Biochemist: The target is dihydrofolate reductase from Enterococcus: MLIALWAQDQNGVIGKDGKLPWSLPNDMKFFKEQTTGNAIIMGRKTFESMGEKALPNRVNIVLTSDKDYKADQVLIFHTVEEILHYIEQHEGKYYLIGGTGIFRSMLAYCTDLYRTTIESEFEGDVYFPEELIDRNEWTLTKTIPGIMDERNHYPHIFELFTKK

The starting minibinder is: EEINLEKLSIEELFEEIEELFEKNGSPEAFDMFRFLFDAFESSDDEEEKETIVEYLKDIIKKYFKDKDDRELALEILEAMVELNQ

Predicted structure:
């Protein structure tokens, strides 16, 4: 089962200067709840932005064309086909977490989309590739309103889509 | 201790360590630190939390060249961890 998992603002912003433009602990909690005990798939830049460390309690998969790249406690693949073969041999949930290159190369294989929409506008230089989502191919199956409190300052909603 | 870190809020502790990252490194290093601290806060697994704290220490050690600033950043992290319990 392959799921795209990301957070964006109202305009599709997912990054600014190599970082998230926001801090939203409730989104991090959702990320943890989805990915713990499962697998995450990311590009090398996304792995580097997380401190170049394998997140505990989940399989960490990095896609990179650099055949000399090495990292501890991570599965490194060099092609999408290698990852798809691995998924066929190992049942479970696999989450595409970014960046844009991972979404461009692998979104077509997803059966589900889990989108966090932050109902604010942020300055950004990286956008989610919305052209990859044909709304006629996806059904919104669940919405979860985000929690607002002293640590969660932005209105947000979790939207779960299943491919028709 | 010259600074009483126990009296600072989590937001004040973040401000202090962010200034140290700016002085000693790059904005990318603070972004890595913030991501990992958010992951620490969201966890309810003690072993996972301990692993993430070691990652946070490794970020500080890697990017801080000034020994006094590095030691202060590690003390700030300790205070931040204690507030979360």
């Amino acid at each position: 089962m392959l799921i795209a998992l990301w957070a964006q603002d109202q305009n599709g912003v997912i990054g600014k200067d190599g970082k998230l433009p926001w801090s939203l602990p409730n989104d991090m909690k959702f990320f943890k709840e989805q990915t713990t005990g499962n697998a995450i798939i990311m590009g090398r830049k996304t792995f580097e932005s997380m401190g170049e460390k394998a997140l505990p309690n989940r399989v960490n998969i990095v896609l990179t064309s650099d055949k000399d790249y090495k990292a501890d406690q991570v599965l490194i693949f060099h092609t999408v086909e290698e990852i798809l073969h691995y998924i066929e041999q190992h049942e479970g949930k696999y989450y595409l977490i970014g960046g844009t290159g991972i979404f461009r190369s692998m979104l077509a294989y997803c059966t589900d989309l889990y989108r966090t929409t932050i109902e604010s506008e942020f300055e950004g230089d990286v956008y989610f590739p919305e052209e990859l989502i044909d709304r006629n191919e996806w059904t919104l199956t669940k919405t979860i309103p985000g929690i607002m409190d002293e640590r969660n300052h932005y209105p947000h909603i979790f939207e779960l889509f299943t491919k028709k | 201790e010259e600074i009483n870190l126990e009296k600072l809020s989590i937001e004040e502790l973040f401000e202090e360590i962010e200034e140290l990252f700016e002085k000693n490194g790059s904005p990318e290093a603070f972004d890595m630190f913030r991501f990992l601290f958010d992951a620490f806060e969201s966890s309810d697994d003690e072993e996972e939390k301990e692993t993430i704290v070691e990652y946070l220490k490794d970020i500080i050690k890697k990017y801080f060249k000034d020994k006094d600033d590095r030691e202060l950043a590690l003390e700030i992290l300790e205070a931040m961890v204690e507030l979360n319990q």

Structural biologist: All structures and binding effects here are computed estimates that only experiments could confirm.

Biochemist: What does Asp31Glu + Tyr55Gln do to the binder?

Structural biologist: It ranks far lower than the start, with no reliable binding pose. Both positions face the target: Asp31 in helix 2 rests on its Lys19, while Tyr55 in helix 3 lies against its Lys53 and hydrogen-bonds to its Ala54 backbone. Losing the ring may matter, but the effects can't be separated.

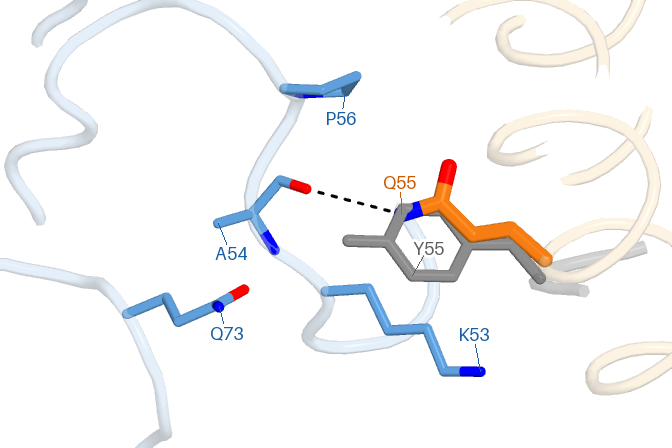
Tyr55Gln near target Lys53, Ala54 and Pro56, with the old side chain gray, the new one orange and target residues blue. The close-ups each come from a single predicted structure, whose polar contacts are dashed; the text goes by what most predictions agree on, which may be fewer bonds.

Biochemist: And Glu41Pro + Tyr55Phe?

Structural biologist: Far lower too, and the placement is uncertain. Glu41 in helix 2 normally forms a salt bridge with target Arg151; proline removes the charge and tends to disrupt helices. Phenylalanine keeps the ring at 55 but lacks the hydroxyl. Either could be responsible.

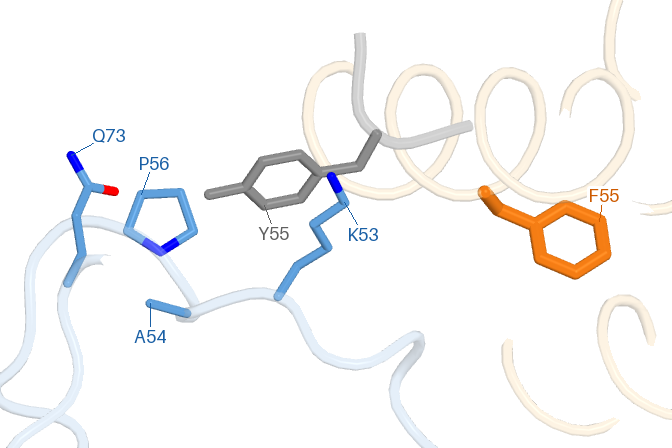
Tyr55Phe, overlaid on the earlier pose, near target Lys53, Ala54 and Pro56.

Biochemist: How about Phe35Leu + Glu48Val + Tyr55Met?

Structural biologist: This variant ranks far below the start and finds no convincing pose. Phe35 in helix 2 sits against the target's hydrophobic Met28, Met50 and Leu55. Glu48 in helix 3 touches target Pro56, hydrogen-bonds to Asn57 and pairs with Arg58. Valine cannot supply those polar bonds, though with Phe35 and Tyr55 also replaced, no single cause stands out.

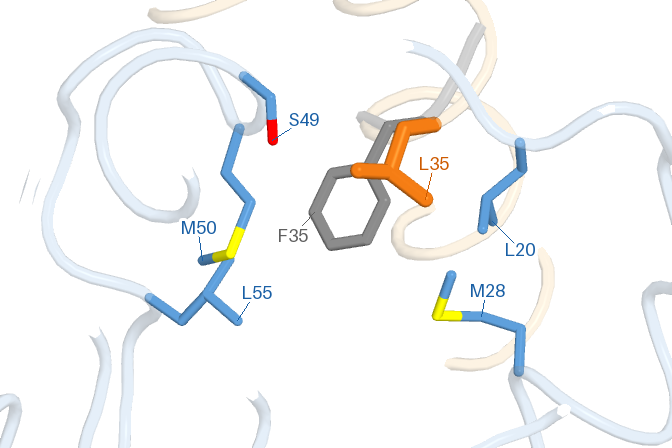
Phe35Leu, overlaid on the earlier pose, near target Met28, Met50 and Leu55.

Biochemist: What about Asp38Tyr alone?

Structural biologist: It ranks much lower, without a dependable pose. Asp38 in helix 2 hydrogen-bonds to target Ser23 and touches Met28. Perhaps this design cannot accommodate a large ring there, but the contacts don't settle it.

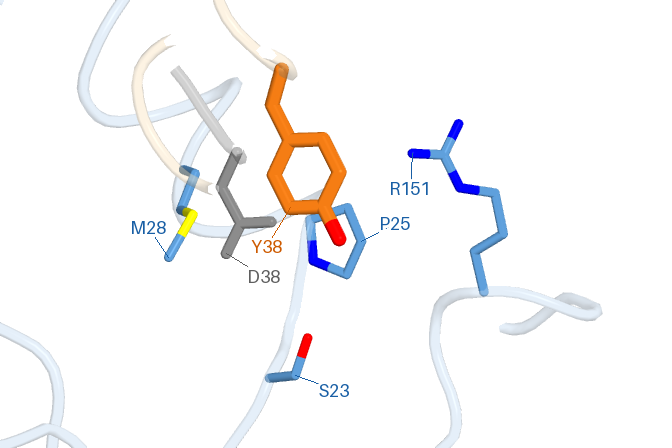
Asp38Tyr near target Ser23, Pro25 and Met28.

Biochemist: And Phe35Glu?

Structural biologist: Again far lower, with no clear placement. A carboxylate replaces the ring that meets target Met28, Met50 and Leu55. Burying a charge among those greasy side chains is probably costly.

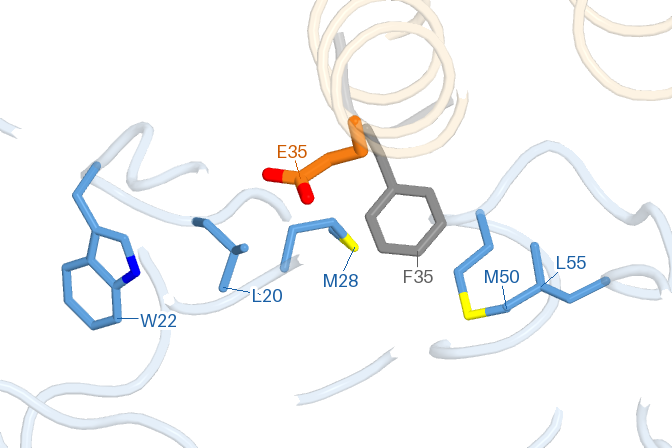
Phe35Glu, overlaid on the earlier pose, near target Met28, Met50 and Leu55.

Biochemist: How does Asp38Gln + Ser42Trp + Glu48Asn fare?

Structural biologist: It falls far down the ranking and has no trustworthy pose, so the start remains the running best. Ser42 in helix 2 touches target Met28 and Lys29, and tryptophan is much bulkier. Asn48 lacks the charge to pair with target Arg58, and Gln38 alters the partner of target Ser23. Any of these could contribute.

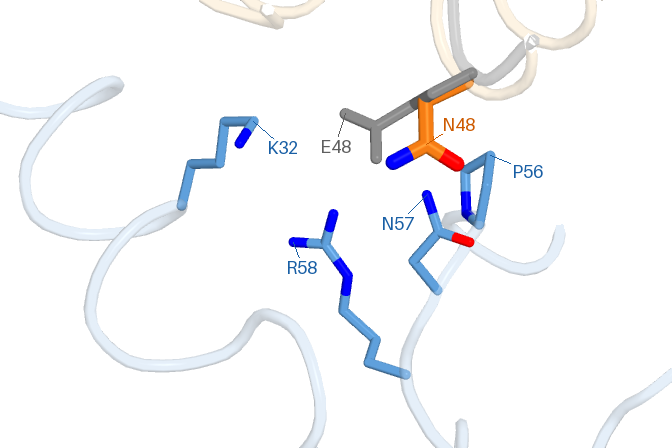
Glu48Asn, overlaid on the earlier pose, near target Pro56, Asn57 and Arg58.

Biochemist: What happens with Ala39Leu?

Structural biologist: It ranks higher and becomes the running best. Alanine in helix 2 only grazes target Met28, whereas leucine reaches Met28, Lys32 and Leu55, apparently filling space beside the binder's Phe35. The binder's loop residue Asp45 also gains a hydrogen bond to target Asn57, although Asp44 loses its salt bridge to target Lys32 and Ile52 its contact with target Pro56.

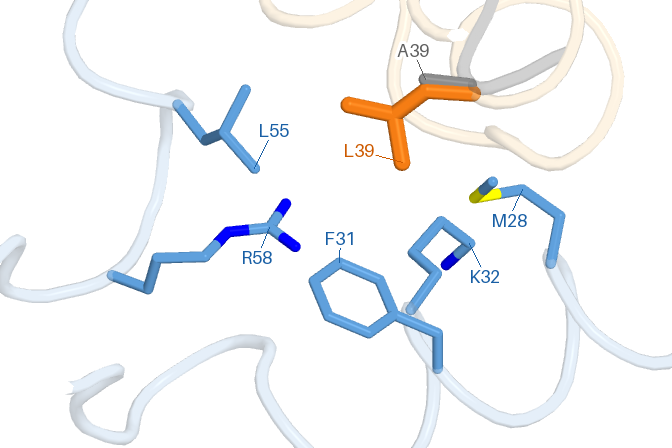
Ala39Leu near target Met28, Lys32 and Leu55.

Biochemist: With Leu39 in place, what about Leu56Ile + Lys61Arg?

Structural biologist: The ranking is about the same, and neither is kept. These are conservative substitutions in helix 3, at positions with no lasting target contact before or after.

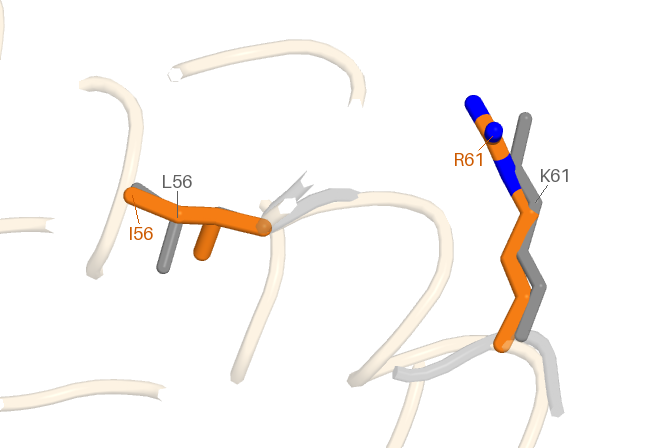
Leu56Ile + Lys61Arg, with no target residue close enough to be drawn.

Biochemist: And Tyr55Ile?

Structural biologist: It ranks far lower than the running best. Isoleucine still touches target Lys53 but cannot hydrogen-bond to the Ala54 backbone, and the pose shifts. Binder Glu22, Glu28 and Asp31 gain contacts with the target loop from Gly18 to Leu20, but Phe35 leaves target Met50 and Leu55, and Met32 leaves target Gly51. The tyrosine seems to hold the binder in register, and every replacement so far lacks its hydroxyl.

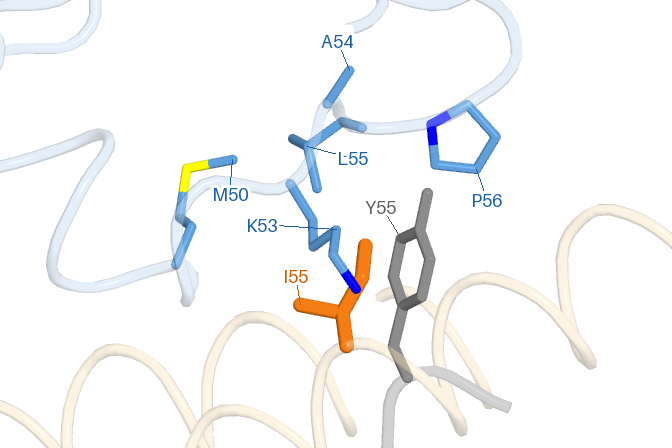
Tyr55Ile near target Lys53, Ala54 and Pro56.

Biochemist: What does Asp31Gln + Ser42Phe give?

Structural biologist: A higher-ranking variant, so both carry forward. Gln31 stays against target Lys19 but gives up the salt bridge that aspartate makes in the Leu39 design. Phe42 keeps serine's contact with target Lys29 and adds Pro25, while binder Leu39 loses touch with target Met28. An aromatic face on a proline ring is a plausible gain, though the pair is only seen together.

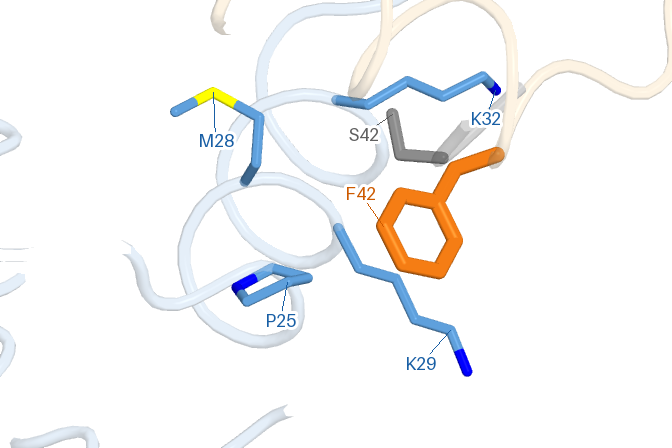
Ser42Phe near target Pro25, Met28 and Lys29.

Biochemist: From there, Gln31Met + Glu48Asp?

Structural biologist: That ranks much lower. Met31 still touches target Lys19, so the visible losses lie around 48. Aspartate retains the contact with target Pro56 but loses the bonds to Asn57 and Arg58, and binder Asp45 also lets go of Asn57. The charge is unchanged, so I suspect the shorter side chain cannot reach, though Met31 may contribute.

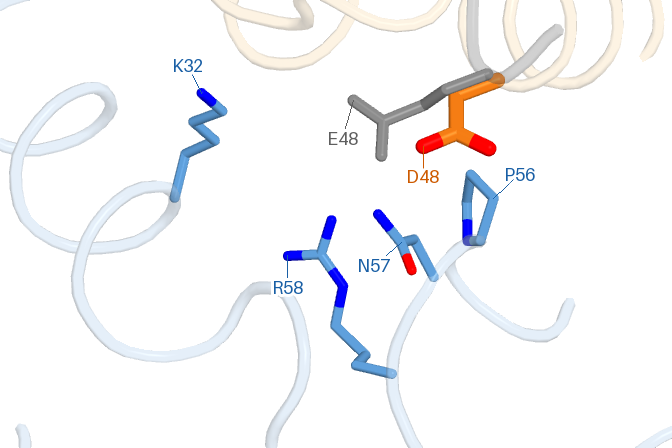
Glu48Asp near target Pro56, Asn57 and Arg58.

Biochemist: What about Ile10Thr?

Structural biologist: It ranks roughly level and isn't retained. Ile10 in helix 1 leans on target Arg151, which the smaller threonine only brushes. That contact appears to count for little.

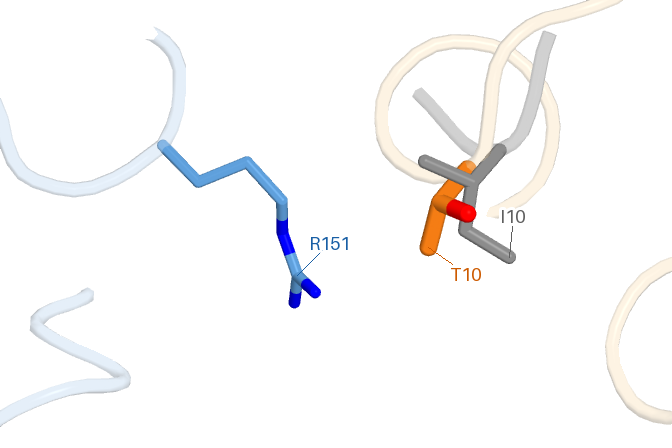
Ile10Thr near target Arg151.

Biochemist: And Asp38Tyr on the current running best?

Structural biologist: Here it ranks higher and is kept. In this background aspartate only touches target Met28; tyrosine maintains that, packs against Pro25 and hydrogen-bonds to Ser23. The same substitution ranks far lower on the starting design, which lacks Gln31, Leu39 and Phe42. Perhaps the new neighbors steady a pose that suits the ring, and aspartate no longer has a Ser23 bond to lose.

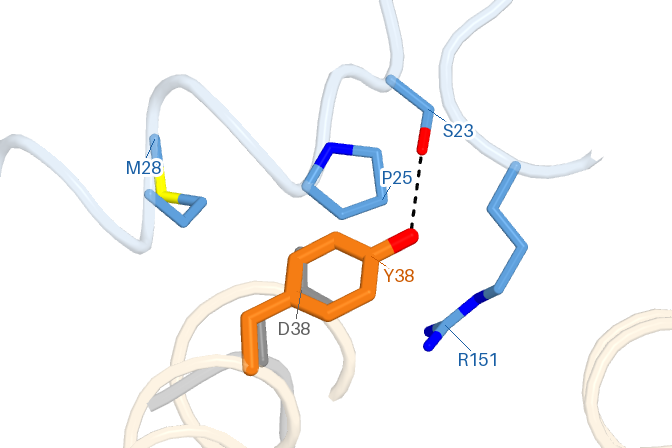
Asp38Tyr near target Ser23, Pro25 and Met28.

Biochemist: How about Glu28Leu + Gln31Ser + Leu36His?

Structural biologist: The variant ranks higher and takes over as the running best. All are in helix 2. Leu28 settles against target Gly18 and Lys19, where glutamate has no stable contact, and Ser31 still touches Lys19. Leu36 only skims target Met50 and Leu55, but histidine hydrogen-bonds to the Met50 backbone. Binder Met32 now meets Met50 as well. Both the added packing and the hydrogen bond may help; neither is isolated.

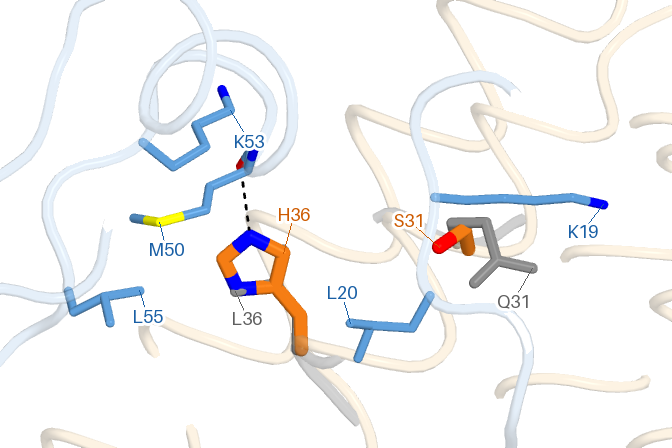
Leu36His and Gln31Ser near target Lys19, Met50 and Leu55.

Biochemist: And Ile10Thr + Met80Leu?

Structural biologist: Its rank is essentially unchanged, so the running best stands. Thr10 loses isoleucine's faint contact with target Arg151, and binder Glu11 stops packing there too. Position 80 in helix 4 has no regular target contact with either residue.

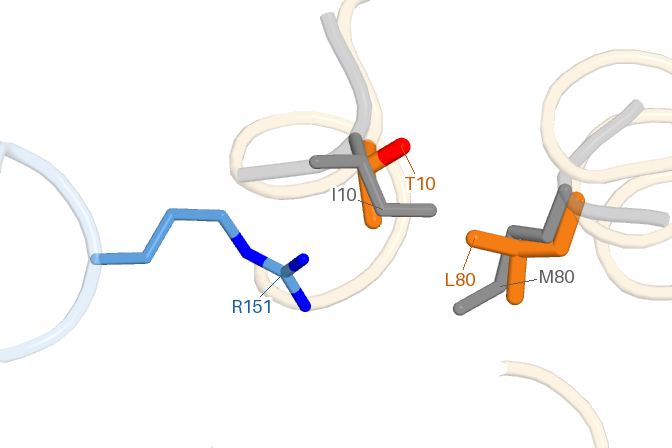
Ile10Thr + Met80Leu, with target Arg151 drawn.

Biochemist: Which design is best overall?

Structural biologist: The one carrying Glu28Leu + Asp31Ser + Leu36His + Asp38Tyr + Ala39Leu + Ser42Phe. It ranks far higher than the start, with a confidently predicted interface.

Its sequence is: EEINLEKLSIEELFEEIEELFEKNGSPLAFSMFRFHFYLFEFSDDEEEKETIVEYLKDIIKKYFKDKDDRELALEILEAMVELNQ

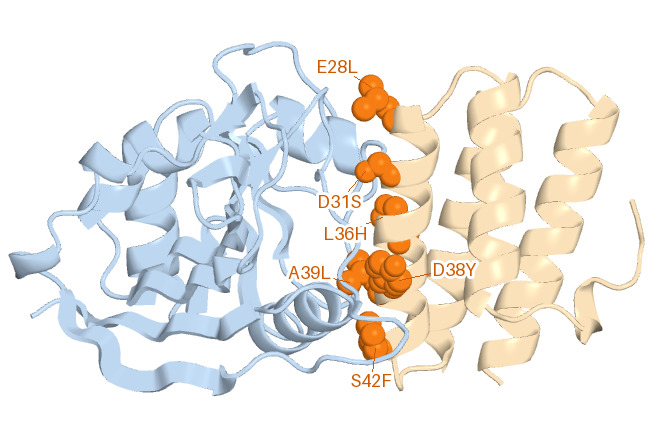
The final complex, with the target pale blue, the binder pale orange and side chains that differ from the start as orange spheres.

Biochemist: So what does this target want from a binder?

Structural biologist: The predictions favor a hydrophobic center on helix 2. Binder Phe35 and Leu39 together cover target Met28, Phe31, Met50 and Leu55, with Met32 against the stretch from Ser49 to Gly51. Aromatic rings at binder positions 38 and 42 meet target Pro25, though Tyr38 is favored only after other substitutions are in place. Leu28 adds packing on the target's Gly18 and Lys19.

Around that center, they favor polar groups with the right reach: binder Tyr55 to the target's Ala54 backbone, His36 to its Met50 backbone, Tyr38 to its Ser23, and Glu48 to its Lys32, Asn57 and Arg58. Binder Glu11 and Glu41 pair with target Arg151, and Asp58 with target Lys53. Binder position 31 needs no charge, and the substitutions at 10, 56, 61 and 80 make little difference.

The predictions argue against a charge at binder position 35 or replacing Tyr55. Shortening or neutralizing Glu48 and putting proline in helix 2 also look unfavorable, though that evidence comes only from combined substitutions.